Mutating a minibinder against glycine cleavage system H protein

The target is the glycine cleavage system H protein of Salinibacter ruber: MDTPDDLYYTDDHEWLRVENGTATVGITDFAQSELGDIVFVELEPEGTKLGQDDIFGTVEAVKTVSELYMPVGGTITAINTELELSPEVVNEDPYGDGWMIEIELAAPDEAEELMGADAYAEVT

The starting design is a 93-residue minibinder: HITLTVTAEVKPSKKGWKLIILEAEVEVEEDDELTEEEKWERIRDRFKELRDEIKDLLAEYPNYSEESAEEVARRVDEIVKNFREKALAMLAQ

Predicted starting complex, target first:
């Protein structure tokens, strides 16, 4: 399982990459392996304001459904539109092309509550 | 003969309860009229309704407590059991 050192992680298997006042969110390599072949991704639209632990979308695999939870609060500024036609990129490149949303952070300090790579690896 | 296994994983959070994963697996014997994929297609819409029912249930418990944890577990199990019974009936026709 790949667990990049430069990301924050949640107990719900989302990752967060912070870049100044913005962040990118997706699911971990562990999460995609547990779900299996992803066939559909539904995301809240750009402009949606969400708090920490709010649902930002849903991932459907063949026989599995998982809700997606905000690692930190923010406003969605971009969604990965490639996932509408090619949801399998989440399986193929969960930390890169499989990104899901980009957000403007509401409370940047919330990221400090999350796990780093070592802590996340211990719970998977 | 058909085996339907349903797994629902829920966790407490700051805002009450989260649905982490919901999974159903259909297994059929090789001499069944329909494949596992065909059986799955018959219950897929009901499975999505199950997801929504669980989410609605969890929303009734916006705060964690030990008492609510037992009640949540019991009610999730009840919803899953009802789904399983109805889905098996649909698959048997």
């Amino acid at each position: 399982m790949d667990t990049p050192d430069d990301l924050y992680y949640t107990d719900d298997h989302e990752w967060l990459r912070v870049e100044n006042g913005t962040a990118t969110v997706g699911i971990t390599d562990f999460a995609q392996s547990e779900l299996g072949d992803i066939v559909f991704v539904e995301l809240e639209p750009e402009g949606t304001k969400l708090g920490q632990d709010d649902i930002f979308g849903t991932v459907e695999a063949v026989k599995t459904v998982s809700e997606l939870y905000m690692p930190v609060g923010g406003t969605i500024t971009a969604i990965n539109t490639e996932l509408e036609l090619s949801p399998e990129v989440v399986n193929e490149d969960p930390y890169g092309d499989g990104w899901m949303i980009e957000i403007e952070l509401a409370a940047p300090d919330e990221a400090e509550e999350l796990m780093g790579a070592d802590a996340y690896a211990e719970v998977t | 003969h058909i085996t339907l296994t349903v797994t629902a994983e829920v966790k407490p959070s700051k805002k009450g309860w989260k649905l982490i994963i919901l999974e159903a697996e259909v297994e059929v014997e090789e001499d069944d009229e329909l494949t596992e994929e065909e059986k799955w297609e018959r219950i897929r819409d009901r499975f999505k309704e199950l997801r929504d029912e669980i989410k609605d249930l969890l929303a009734e418990y916006p705060n964690y407590s030990e008492e609510s944890a037992e009640e949540v577990a019991r009610r999730v199990d009840e919803i899953v059991k009802n789904f399983r019974e109805k889905a098996l009936a649909m698959l048997a026709q």

The site centres on target residues K63 to Y69, where a binder strand pairs with the target backbone and a binder helix lies across V65. Around this stretch, the target presents the acidic side chains of D12, D53, D54, E60 and E67. All structures and outcomes here are computed predictions, and experiments could tell a different story. Each mutant is made from the best design so far, called the parent, and compared with it.

Does I21R improve predicted binding over the parent? No, the two are on a par, and the parent stays. In a binder loop, I21 rests against target L35 and T64. Arginine keeps only T64, and neighbouring binder I20 loses touch with target D12, so these lost contacts seem to count for little.

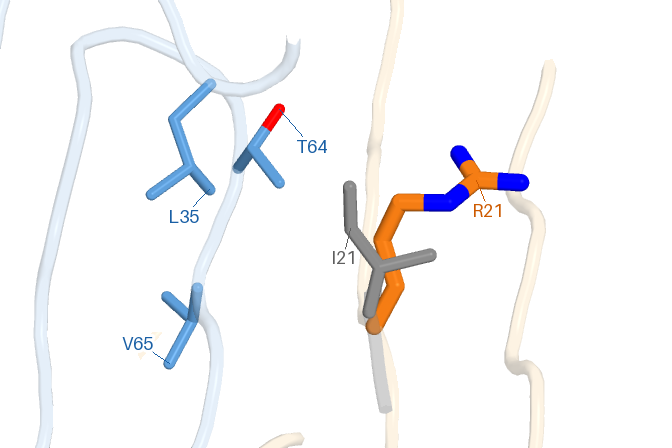
I21R beside target L35, T64 and V65, with the old side chain in gray, the new one in orange and target residues in blue. Dashes in these pictures mark polar contacts in a single prediction; the description keeps to bonds found in a majority of the models.

Would I21P be likely to loosen the binder's hold? No, the hold is predicted to tighten, and this mutant becomes the parent. Proline leaves target L35 and T64 to sit against S66, while binder I20 loses its contact with target D12 and its backbone hydrogen bond to S66. The contacts alone don't explain the gain. Proline restricts the backbone, so it may set the loop in a shape suited to the strand pairing that follows.

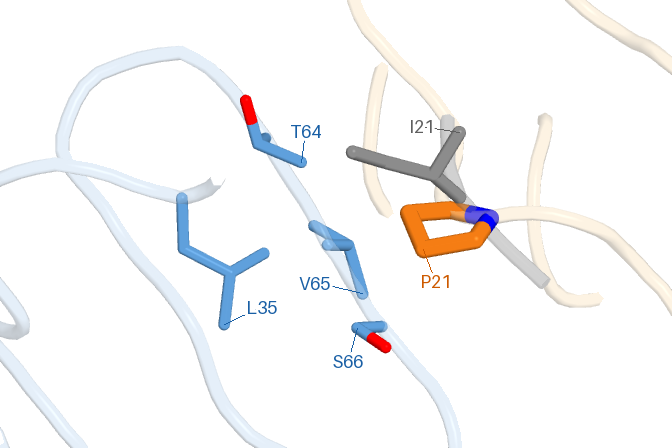
I21P with target L35, T64, V65 and S66.

What is the predicted effect of E9D on binding? Neutral, so the mutation is left behind. Neither glutamate nor the shorter aspartate makes lasting contact with the target from this binder loop, and the charge is unchanged.

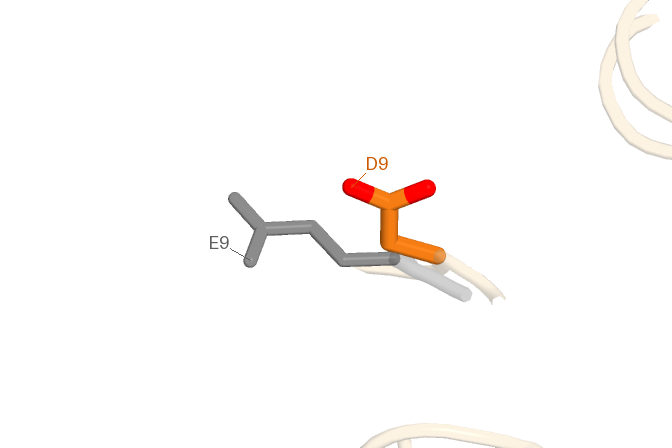
E9D, with no target residue near enough to be drawn.

Is K48L expected to be positive, negative or null for affinity? Positive, and it is carried forward. On the binder's first helix, K48 lies against target E60 and forms a salt bridge with it. Leucine keeps the contact without the charge pair, and binder L22 now also touches the target's V65 through packing. An exposed salt bridge is often worth little, and leucine may do more by extending the nonpolar surface near V65.

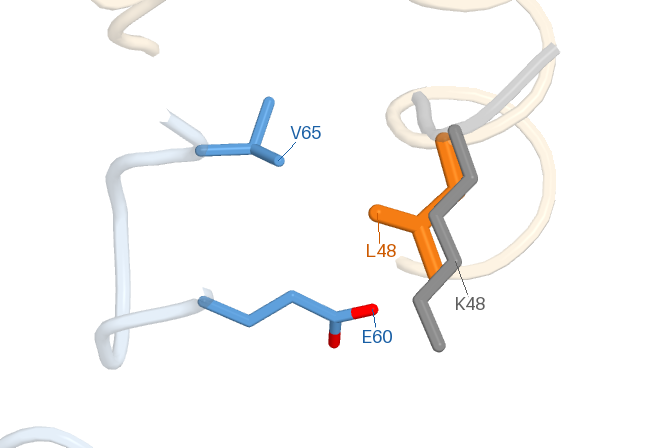
K48L with target E60 and V65.

Is modelled binding stronger or weaker for K18M/E23D/E25K/L48G? Far weaker, and the parent stands. The mutant cannot be placed reliably on the target, so only the old contacts offer clues. Binder strand residue K18 forms salt bridges with target D12 and D53, which methionine cannot make. On the pairing strand, E25K puts a positive charge where an acid pairs with target K63, and E23D shortens a residue that only grazes K63 and T64. L48G removes the side chain touching target E60 and may destabilize the helix. Any of these could contribute.

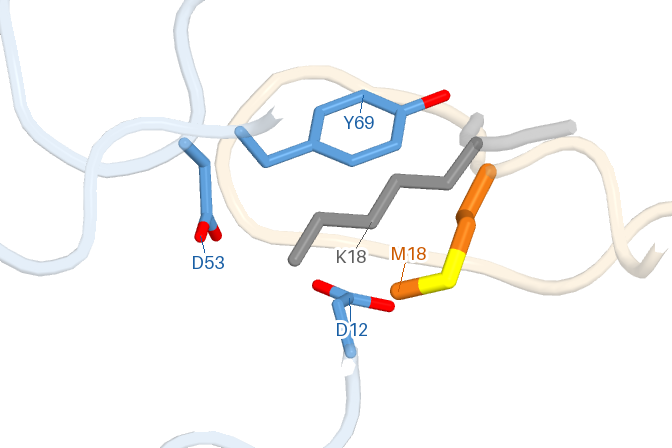
K18M with target D12, D53 and Y69, the mutant laid onto the parent's pose.

True or false: A8P/E23H/V26I/N63K impairs recognition of the target? False, recognition is predicted to improve, and all four mutations pass into the new parent. Where binder E23 makes only glancing contact, histidine hydrogen bonds to target T64 and the backbone of target K63. Farther along the strand, I26 just brushes that lysine, while binder loop positions 8 and 63 have no steady target contact before or after. Elsewhere, binder E36 gains a salt bridge to target K63, and binder W40 loses its hydrogen bond to the backbone of target V62. The histidine is a tempting explanation, but the gain belongs to the set.

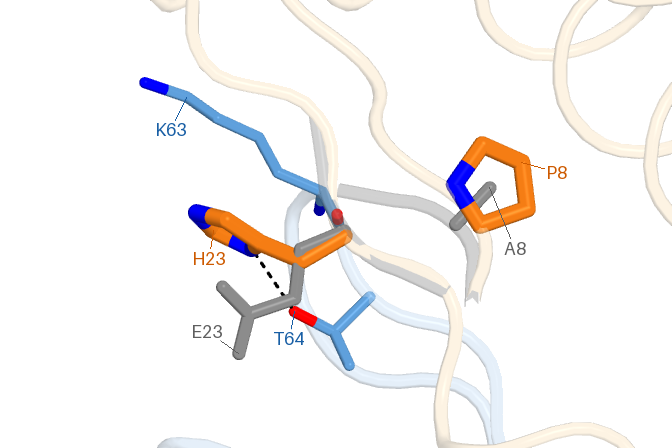
E23H and A8P, shown with target K63 and T64.

Compared with this parent, does H23Y bind better? No, predicted binding falls steeply, and histidine stays. Tyrosine leans on target K63 but makes neither of the hydrogen bonds to K63 and T64. Its larger ring carries a polar group much farther out, which suggests that well-placed hydrogen bonds matter more here than aromatic bulk.

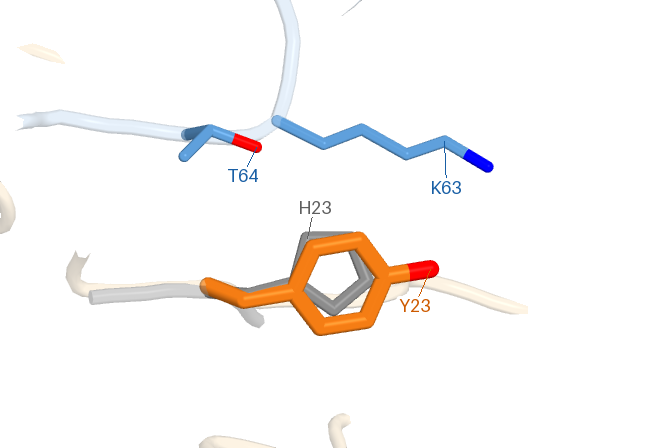
H23Y with target K63 and T64.

Would I26M compromise the binder's grip? Probably not, as the computed grip is about the same, and the parent is kept. Isoleucine only skims target K63 from this strand position, and methionine makes no regular contact, so there appears to be little to lose.

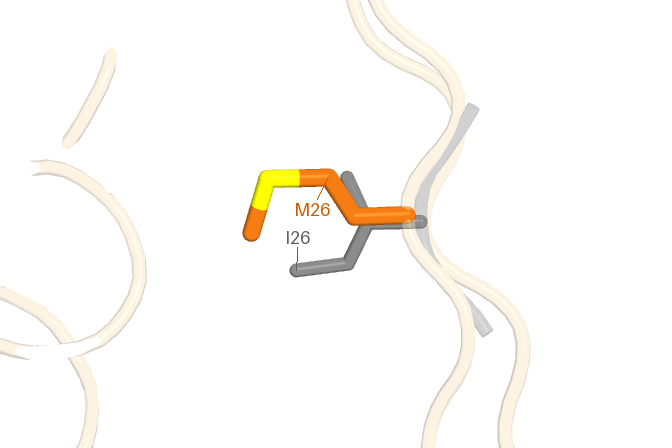
I26M, with no target residue within drawing range.

How is L22Y predicted to affect binding? Negatively, so leucine remains. Both residues pair their backbone with target V65 and pack against it, but the surroundings shift. Binder L48 loses the contact it has by now made with V65, and binder K55 loses its packing and salt bridge with target E67. New contacts from binder L19, E36 and R51 to target E67, K63 and T58, respectively, apparently fail to compensate. The bulkier ring may disturb how the helix sits beside the strand.

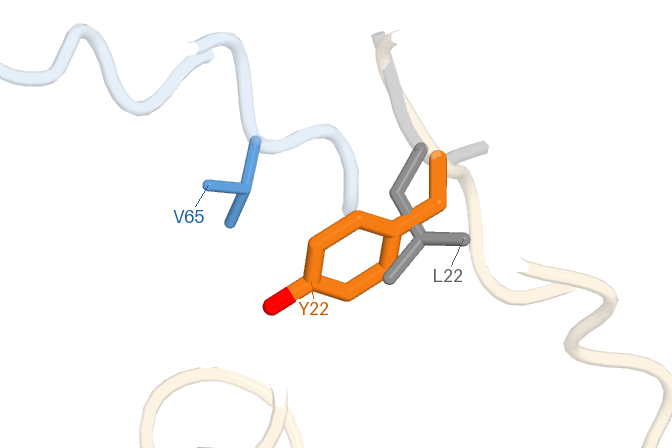
L22Y with target V65.

How does K15F rate for predicted affinity: positive, negative or null? Strongly negative, and it is dropped. In a binder loop, K15 touches target D53 and forms a salt bridge with D54. Phenylalanine lies against Q52 and D53 without the bridge, and binder L22 and F47 lose their packing with target V65 and K63, respectively. The cost could come from the missing charge or from putting a large nonpolar ring against an acidic loop.

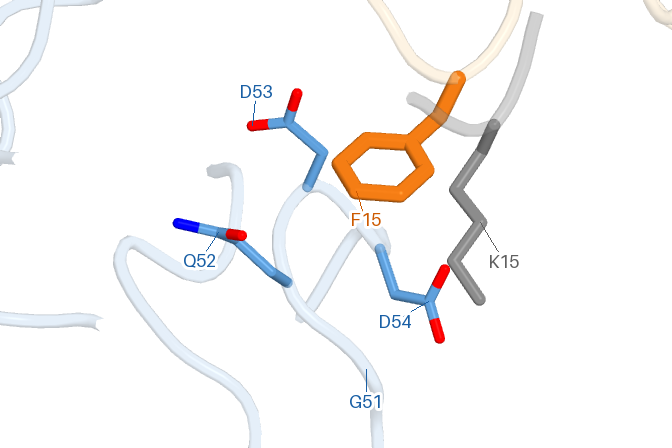
K15F with target G51, Q52, D53 and D54.

Stronger or weaker: which describes the expected binding of K55R? Neither, it is about equal, and the parent carries on. Arginine preserves this helix position's salt bridge to target E67, trades packing on E67 for packing on target I55, and adds a hydrogen bond to T58. Reaching more target residues brings no evident benefit.

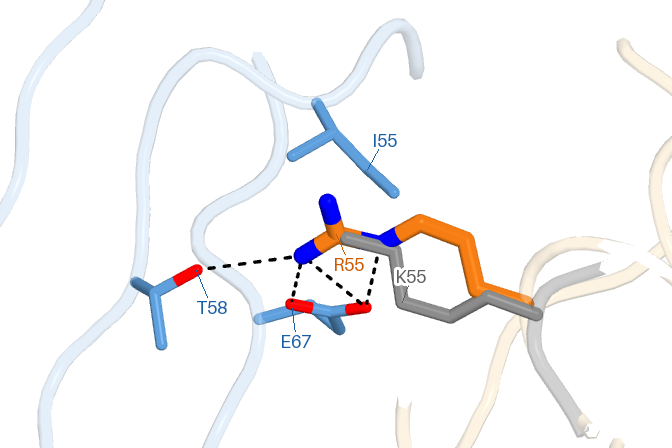
K55R with target I55, T58 and E67.

Is it true that K15S would impair recognition? No, predicted recognition holds steady, and the parent is unchanged. Serine gives up the salt bridge with target D54, but stays against D53 and hydrogen bonds to its backbone. Since a small polar residue can stand in for lysine, the trouble with phenylalanine probably lies more in its bulk or nonpolar character than in the lost charge.

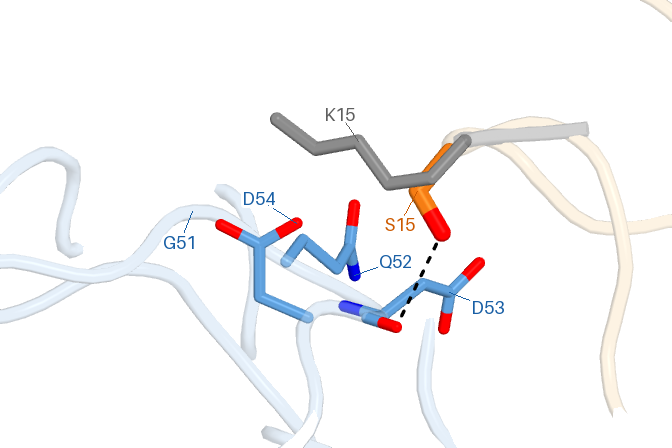
K15S with target G51, Q52, D53 and D54.

Does the F47E mutant improve on the parent's binding? No, predicted binding declines sharply, and phenylalanine is retained. From the binder helix, F47 covers target K63, T64 and V65, the same stretch that the binder strand pairs with. With glutamate, no dependable bound arrangement emerges. A likely reason is that it removes a broad nonpolar contact and puts a charge where water has poor access.

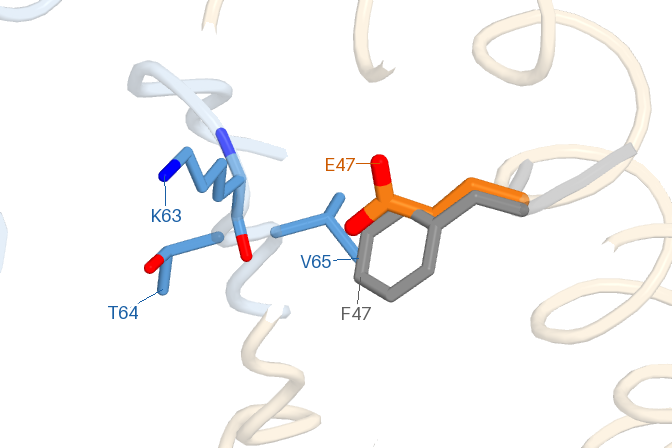
F47E with target K63, T64 and V65, the mutant laid onto the parent's pose.

Is K18R likely to weaken the hold on the target? Yes, the modelled hold is far weaker, so lysine stays. Arginine keeps both salt bridges, to target D12 and D53, and still lies against D12 and Y69, losing only the packing with D53. That small difference hardly explains so large a drop. Perhaps its broad, flat tip fits poorly in a space that suits lysine.

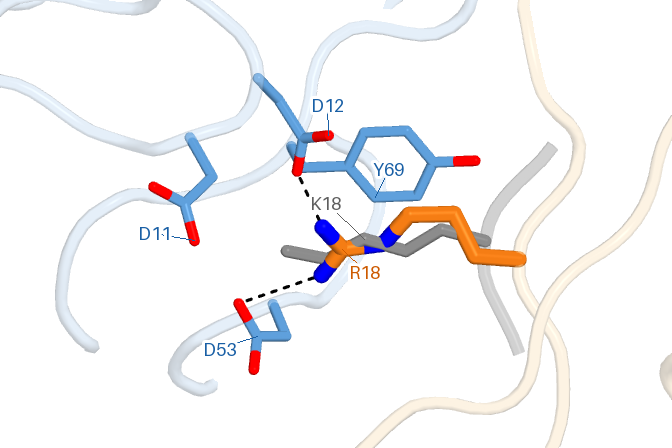
K18R with target D11, D12, D53 and Y69.

What is the computed effect of I26L/E36R/L48Q/R51L on binding? Very negative, and none of the four is kept. The mutant's position on the target is too uncertain to read new contacts. On the binder helix, E36R reverses a charge paired with target K63, L48Q makes a residue touching target E60 and V65 polar, and R51L replaces one that both covers V65 and forms a salt bridge with E67. I26L on the strand looks milder, but the effects cannot be separated.

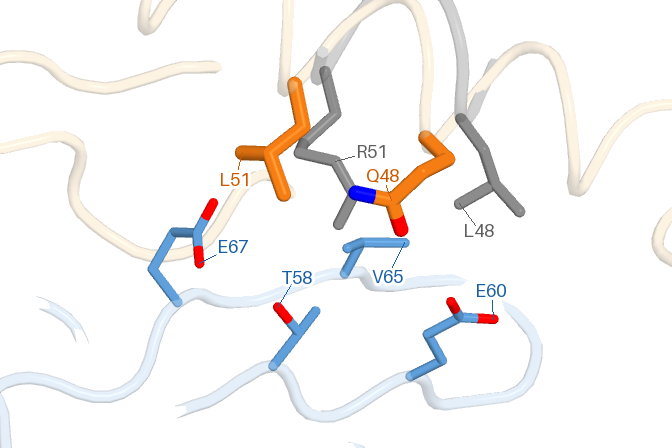
R51L and L48Q with target T58, E60, V65 and E67.

Should K55N be rated positive, negative or null for affinity? Null, by prediction, and the parent remains. Asparagine replaces lysine's packing and salt bridge with a hydrogen bond to the same target residue, E67. Lysine, arginine and asparagine all fare alike, so this helix position does not seem to need a charge.

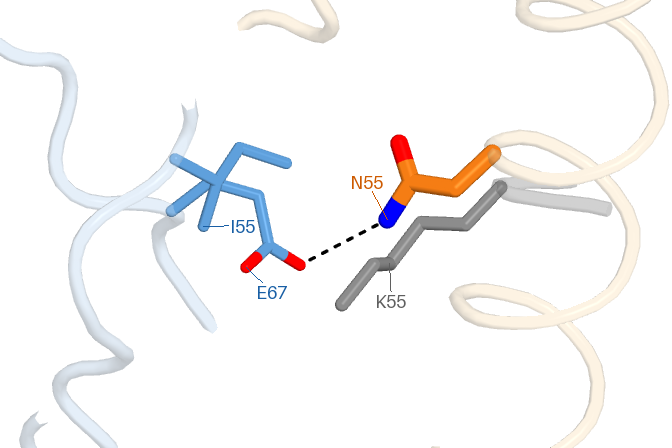
K55N with target I55 and E67.

The best design overall carries A8P/I21P/E23H/V26I/K48L/N63K. It is predicted to bind far better than the start, and its interface is modelled with confidence.

Its sequence is: HITLTVTPEVKPSKKGWKLIPLHAEIEVEEDDELTEEEKWERIRDRFLELRDEIKDLLAEYPKYSEESAEEVARRVDEIVKNFREKALAMLAQ

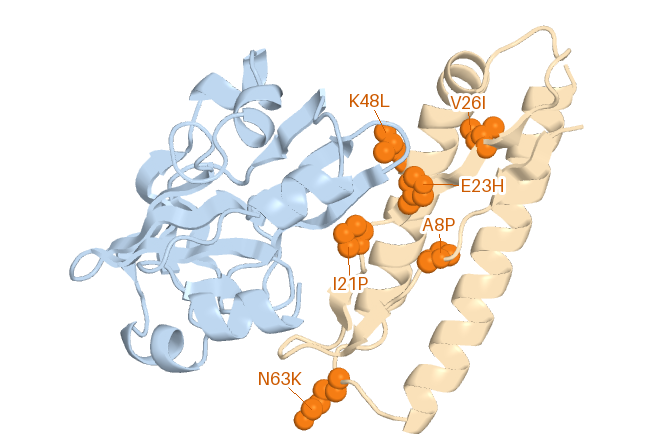
The final complex, with the target in pale blue, the binder in pale orange and the side chains that differ from the start as orange spheres.

For this target, the predictions favor a binder strand whose L22 and A24 pair with the backbone of target V65 and K63, preceded by proline at 21 and with a hydrogen-bonding histidine at 23. They favor nonpolar cover around target V65, with phenylalanine at binder position 47 and leucines at 22 and 48. Lysine is preferred at binder position 18, between target D12 and D53, where even arginine is a poor substitute. Binder E36, R44 and R51 complement target K63, E60 and E67, though none is tested alone.

There is more freedom at the edges of the interface, where binder position 15 accepts lysine or serine, 55 accepts several polar side chains that reach target E67, and 9 and 26 tolerate conservative swaps. What the predictions argue against is tyrosine at 22 or 23, phenylalanine at 15 beside the target's acidic loop, and an acidic residue in place of the ring at 47.